# Redesigning a minibinder for cytochrome c

The target was cytochrome c from Lacihabitans soyangensis.

Target sequence: MDEINNPSLNEINNPSLIKNVFGETLFKNNCAQCHNANASMLVGPGLAGIKERRDEEWLIKWIQNPQKVIQSGDKYAIKLFEKFNKTEMTAFTNFKEEEILAILEYIDEYNQSQKAIP

Starting binder: NYLSFEEIAEYIYRAWDSNRRQGKDPESAIATFLNYFSKKQLERIVKFAAEKNKKMKADFLELLEVITSIQ

Co-folded model of the target and the binder:
């Protein structure tokens, strides 16, 4: 939890918080209409554990251009496409990699906050 | 490991710009930041960045106007 009682440099200048809020913002504006950050399905699959299912490089390509990944013959992408009644995910061709990584980190942080810390 | 106010303003700007690029409401891009920071904090940060960053001054001033307009 961030310390916001005093708007001092320390509270405002928390890089982890700023980056997480940035990722949350991008997620809420671009992903949340179809995806929950947890494991539950909405329009598409819940995104909990997504980095464990696919690596970051794959996810970047998928988010930027899902149709290209499907057309490449990627089995995971084709199965996902068919599972969701051939519903196309929006291509985010103008997302920078660092923006996608921020979204993924937000999802990971969100789900870690729901689990007991070993 | 501190971010300058200019760097923080760039994160806010990038979120706002992302909404514009995606055809979404600019205010909703800022709404998430307002869950964690006050309107005054955001205004101070963006105003400072506009005064310091000549290259992005116009962009930050436009962003400041959006933040100020939010109730």

All structures and binding effects described here were computed by a model rather than measured.

(1) The first variant paired the binder replacements Y2→T and F33→Y, and predicted affinity fell sharply. In the starting design, Y2 lay against the target's loop residues N10 and N13, while F33, on binder helix 2, met the target's V21, F22 and T25. The variant could not be placed reliably, leaving the cause open.

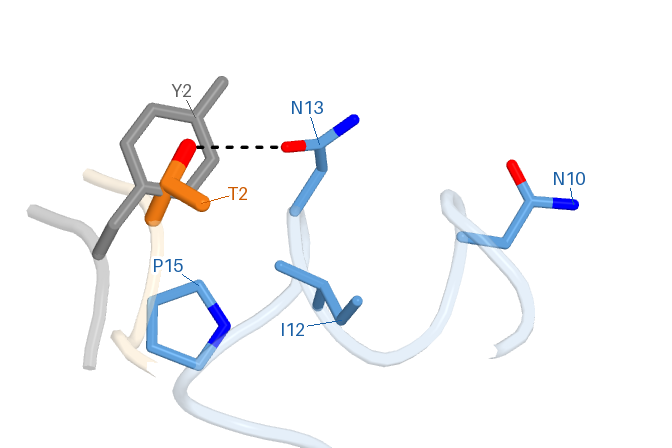
Y2→T near target N10, I12, N13 and P15, with the old side chain gray, the new one orange and target residues blue. Throughout, dashed lines are the polar contacts of just the one model drawn; the text follows the consensus of the predictions, so the two can differ.

(2) Combining Y2→T with L3→M was predicted to strengthen binding. T2 hydrogen-bonded to target E11. M3 kept leucine's contacts with target P15 and I18, reached K19, and shifted its backbone hydrogen bond from N13 to I12. Binder F5 also gained a backbone bond with target N10, suggesting that the binder's N-terminal stretch now lay more snugly along the target's loop. This variant became the incumbent, the design to build on and beat.

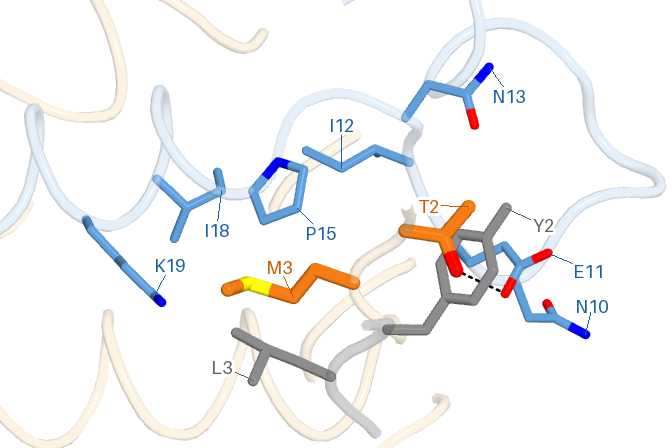
L3→M and Y2→T beside target N10 to N13, P15, I18 and K19.

(3) With T2→K, Q22→F and Q41→H, the design was less likely to bind, by the model. K2 touched only target N13, giving up the hydrogen bond to E11, and H41 on helix 3 lost glutamine's bond to target N5. Binder F5's backbone bond also disappeared. These losses may have outweighed the new phenylalanine's added contact with target N94.

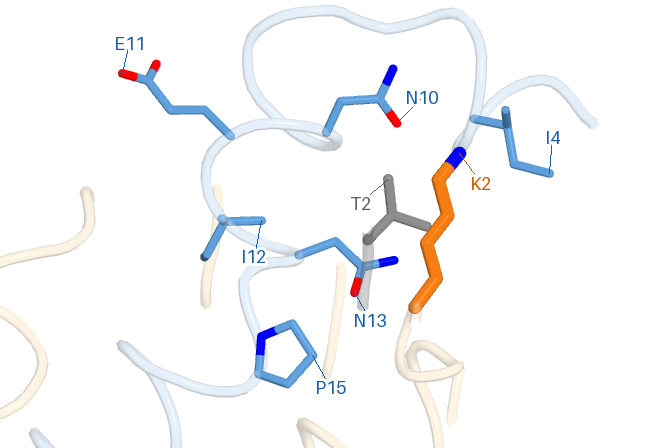
T2→K with target N10, E11, I12 and N13.

(4) T2→Y, S4→K and F33→Y together were predicted to diminish binding greatly. The incumbent's T2 had bonded to target E11, its S4 had only grazed that loop, and its F33 had rested on target V21 and F22. No dependable structure emerged, although F33→Y was shared with variant 1 and so came under suspicion.

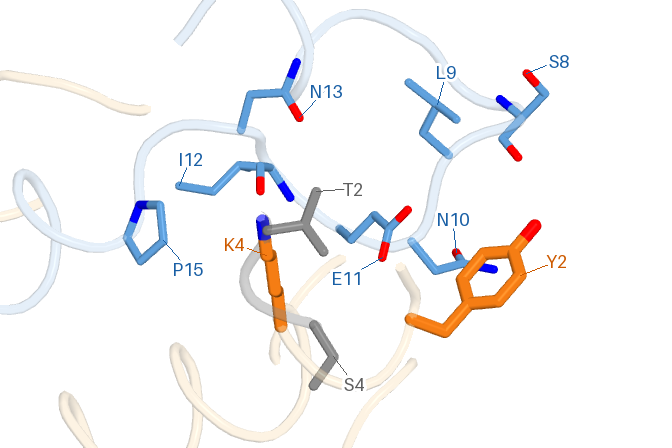
T2→Y and S4→K overlaid on the incumbent's pose, along target S8 to N13 and P15.

(5) The replacements M3→E, Y11→W and F33→I brought a steep fall in predicted affinity. All three original side chains had touched a largely nonpolar patch that included target P15, I18, V21 and F22. A charge, a larger ring or a branched side chain could each have disturbed that fit, but the model settled on no arrangement that could show which.

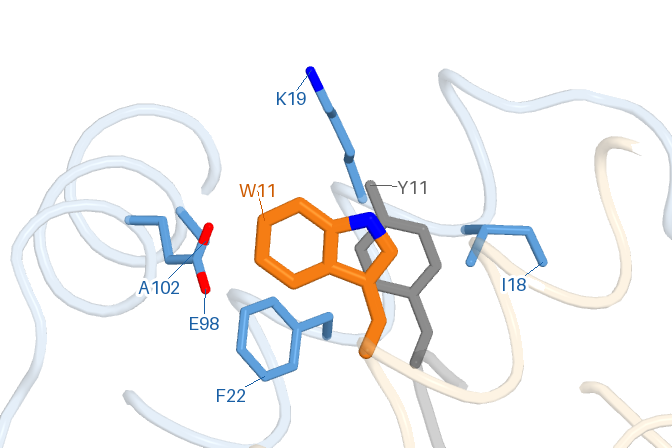
Y11→W near target I18, K19, F22 and E98.

(6) Y11→H with R21→A made binding far less likely, by the model. On helix 1, Y11 had covered target I18, K19 and F22, while R21 had formed a salt bridge with target E99 and a hydrogen bond to the N94 backbone. Histidine offers less nonpolar surface and alanine cannot make arginine's bonds, so either could have contributed; the variant's position was too uncertain to tell.

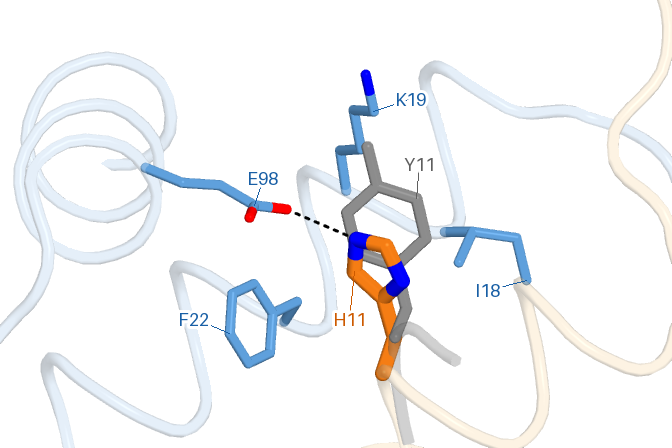
Y11→H with target I18, K19, F22 and E98.

(7) When N19→I accompanied F33→Y, predicted affinity rose. I19 lay against target N29, as asparagine had. Y33 kept its contact with target V21 and exchanged F22 for T25, while binder Y36 gained packing against target E24. Since the earlier Y33 variants had both retained N19, the tyrosine may have needed a more hydrophobic residue at position 19. Both replacements entered the incumbent.

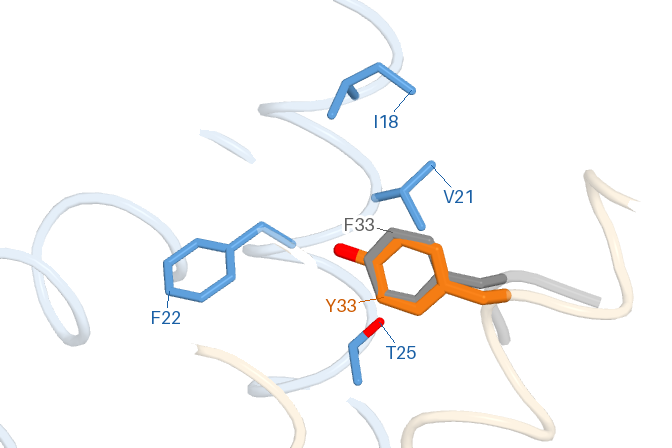
F33→Y among target I18, V21, F22 and T25.

(8) T2→Y, F5→P and R44→K left predicted affinity about level. Y2 lost the hydrogen bond to target E11, and P5, lacking an amide hydrogen, lost the backbone bond to target N10. New hydrogen bonds from K44 to target S8 and from binder M3 to target N13 may have compensated. The incumbent stayed.

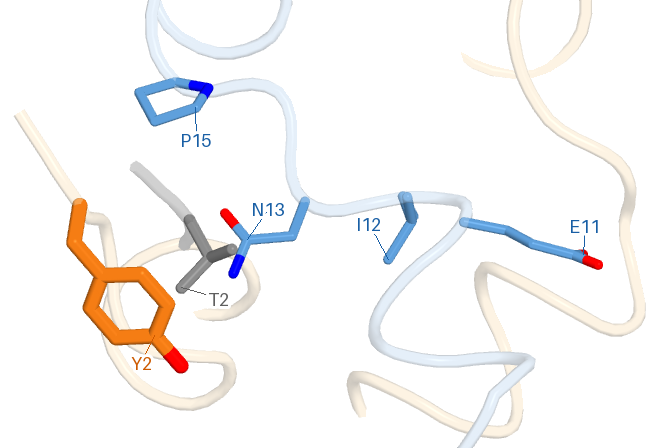
T2→Y beside target E11, I12, N13 and P15.

(9) A variant carrying M3→Y, S18→K and K24→Q was predicted to weaken binding severely. M3 had fitted against target P15, I18 and K19, S18 had hydrogen-bonded to target E99, and K24 had bonded to the backbone of target N29. A rigid ring might not fit where flexible methionine did, but without a trustworthy structure no replacement could be singled out.

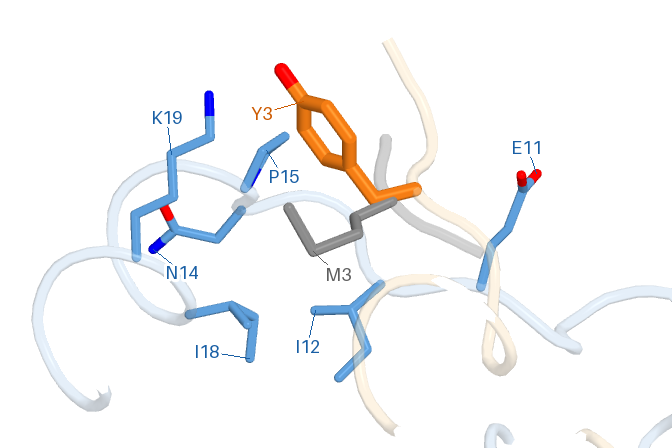
M3→Y overlaid on the incumbent's pose, near target I12, P15, I18 and K19.

(10) After S18→T, Y36→W and Q41→E, binding was about as likely as before, by the model. W36 preserved tyrosine's contacts with target L17 and V21 and its hydrogen bond to E24, as an aromatic donor can. T18 traded the bond to target E99 for packing on L26 and F95. Binder R14 took over the E99 salt bridge from R21, perhaps evening the balance. None of these replacements was kept.

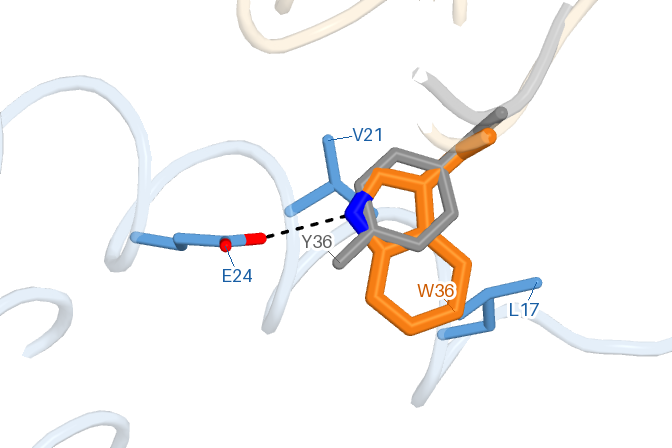
Y36→W with target L17, V21 and E24.

(11) Y11→M, Q22→L and N35→R sent predicted affinity far below the incumbent's. M11 only brushed target I18, K19 and F22, where the ring had packed. L22 stayed against target N94 and F95 but lost glutamine's hydrogen bond to the N94 backbone. R35 gained a salt bridge with target E24, though close to the like charge of K28, and this apparently did not offset the losses.

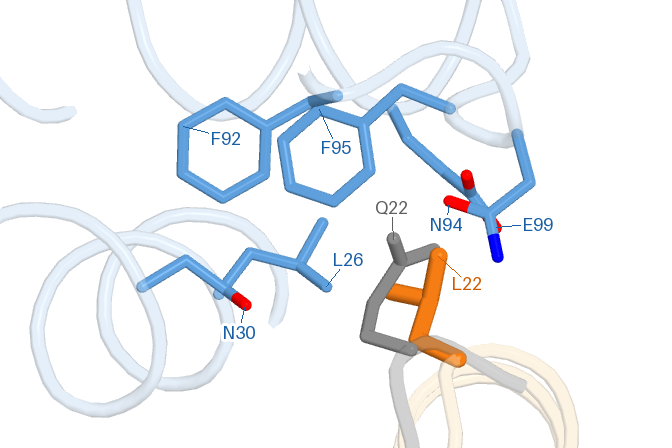
Q22→L near target F92, N94 and F95.

(12) The pair K24→I and M56→K made little difference to predicted affinity. In the loop after helix 1, I24 swapped a hydrogen bond to the backbone of target N29 for packing against that residue, plausibly an even trade. Position 56 had no lasting target contact in either form. The incumbent was retained.

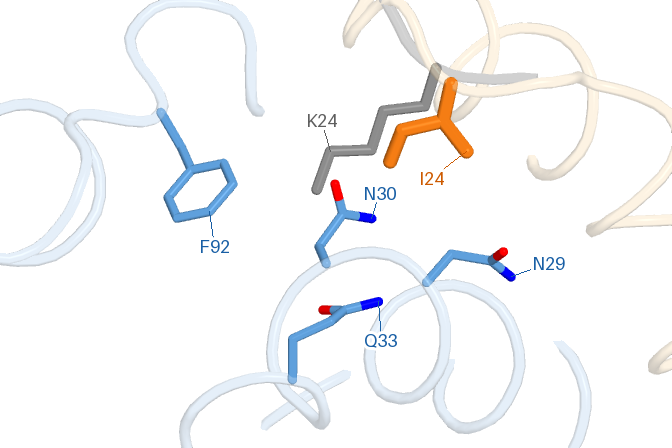
K24→I beside target N29, N30, Q33 and F92.

(13) Y11→R plus R44→K was predicted to diminish binding substantially. R11 still touched target F22 but no longer I18 or K19, and binder M3 also lost contact with K19. Position 44 had scarcely engaged the target, so the likelier cause was replacing an aromatic ring with a positive charge beside a nonpolar patch and a lysine.

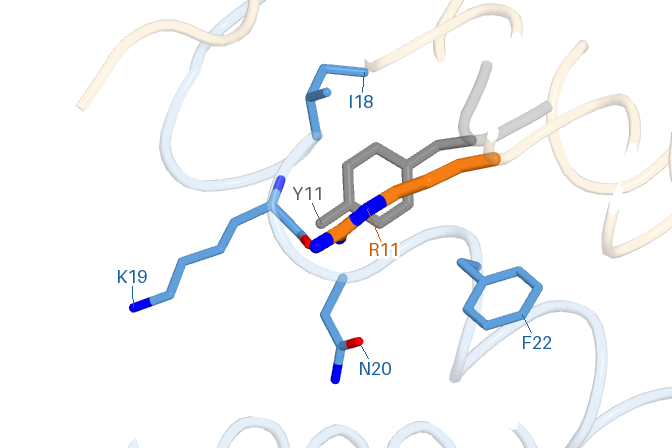
Y11→R with target I18, K19, N20 and F22.

(14) With Y11→G and R21→I, predicted affinity fell a long way. Glycine left no side chain to cover target I18, K19 and F22, and I21 lost arginine's bonds to target N94 and E99. Binder R14 picked up the E99 salt bridge, as in variant 10. That variant had tolerated losing R21's bonds, which suggested that the missing ring mattered more.

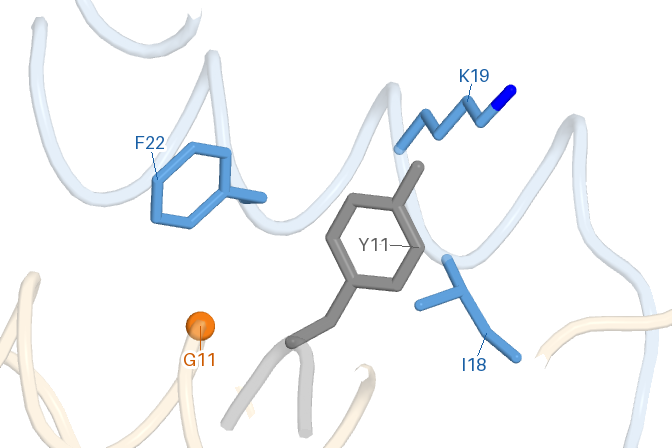
Y11→G opposite target I18, K19 and F22.

(15) Predicted affinity under R14→M, Y33→F and R44→K was essentially unchanged. M14 leaned on target F22 as arginine had, F33 kept its contact with target V21, and K44 formed a salt bridge with target E3. With binder I19 present, the hydroxyl at position 33 seemed dispensable, although the other replacements could have masked a cost. The incumbent carried on.

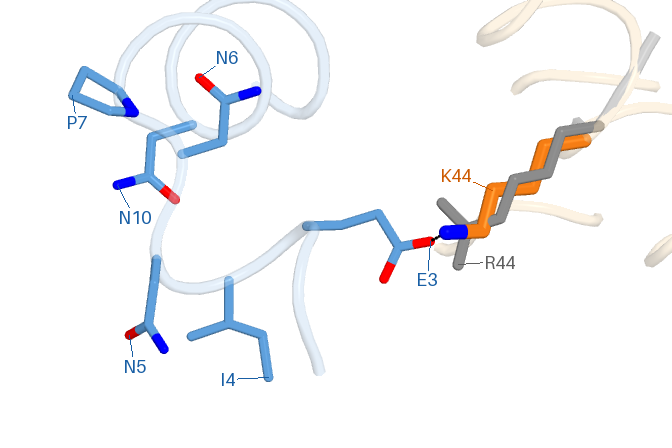
R44→K near target E3 to P7 and N10.

(16) T2→Y and I19→N, both returns to starting residues, were predicted to weaken binding drastically. T2 had bonded to target E11 and I19 had touched target N29; the variant had no reliable placement to compare. Because Y2 had been tolerated in variant 8, position 19 was the stronger suspect. As in variants 1 and 4, the binder combined N19 with Y33, a pairing that appeared unfavorable.

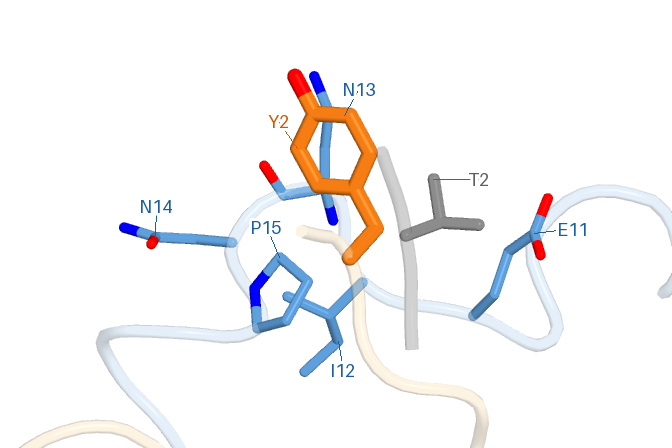
T2→Y overlaid on the incumbent's pose, alongside target E11 to P15.

(17) N1→S, W16→F and K24→I were predicted to boost binding. S1 merely skimmed the target's loop, position 16 made no persistent target contact before or after, and I24 rested on target N29 as it had in the neutral variant 12. These contacts did not explain the gain. Binder F37 and I45 newly reached target I4, so a subtle repacking may have helped. This variant became the incumbent.

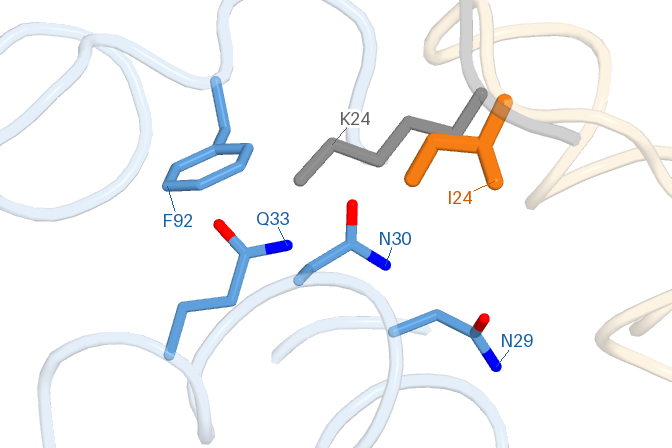
K24→I with target N29, N30, Q33 and F92.

(18) R21→K, Y36→V and Q41→N made the design less likely to bind, by the model. K21 lost the bonds to target N94 and E99. V36 still met target L17 and V21 but could not hydrogen-bond to E24, and N41 no longer held target I4 or N5. Each shorter side chain thus gave up polar contacts, and binder T2 and M3 lost hydrogen bonds too, so the damage may have been shared.

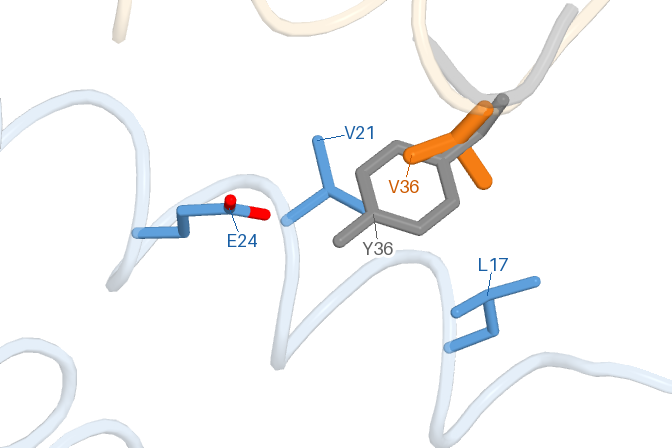
Y36→V beside target L17, V21 and E24.

(19) When R21→K was paired with F48→E, predicted affinity fell. Lysine again failed to reproduce arginine's bonds to target N94 and E99, perhaps for lack of its reach and broad hydrogen-bonding head. E48 lost phenylalanine's contact with target N10, and binder T2 let go of target E11 and I12. The effects of the two replacements could not be separated, and the incumbent stood.

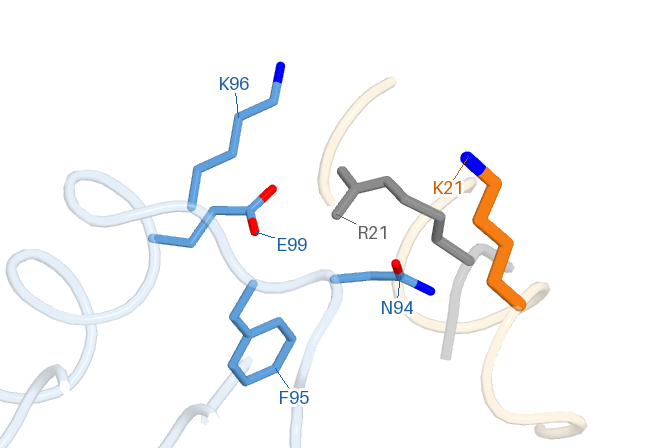
R21→K near target N94, F95, K96 and E99.

The best design was variant 17, which carried N1→S, Y2→T, L3→M, W16→F, N19→I, K24→I and F33→Y. Its predicted affinity was far above the starting binder's, and its interface was modelled with confidence.

Final binder: STMSFEEIAEYIYRAFDSIRRQGIDPESAIATYLNYFSKKQLERIVKFAAEKNKKMKADFLELLEVITSIQ

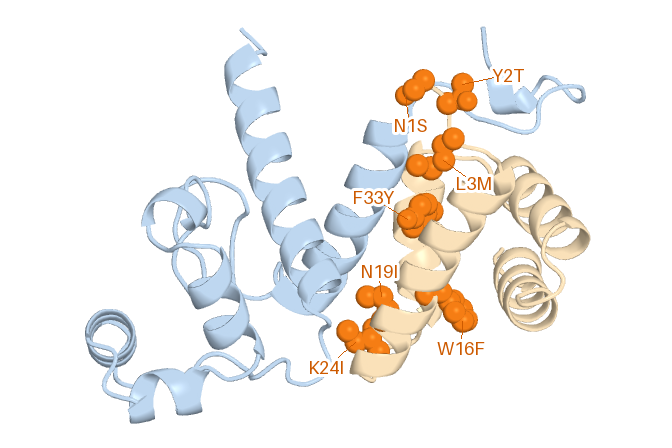
The final complex, with the target pale blue, the binder pale orange and side chains that differ from the start as orange spheres.

Against this target, the predictions favored a nonpolar cover over the helical face formed by L17, I18, V21 and F22. The binder supplied it through M3, I8 and aromatic rings at positions 11, 33, 36 and 37. Y11 looked most important: every variant replacing it fared far worse, though none changed it alone. Position 36 accepted tyrosine or tryptophan, both able to hydrogen-bond to target E24, and Y33 did well only alongside binder I19.

Around that core, the model favored T2 and M3 together along the target's N10 to N13 loop, arginine at binder position 21 to reach target N94 and E99, and glutamine at 41 to reach target N5. The changes to avoid, by these predictions, were removing Y11, pairing N19 with Y33, and shortening polar side chains without gaining other bonds in return.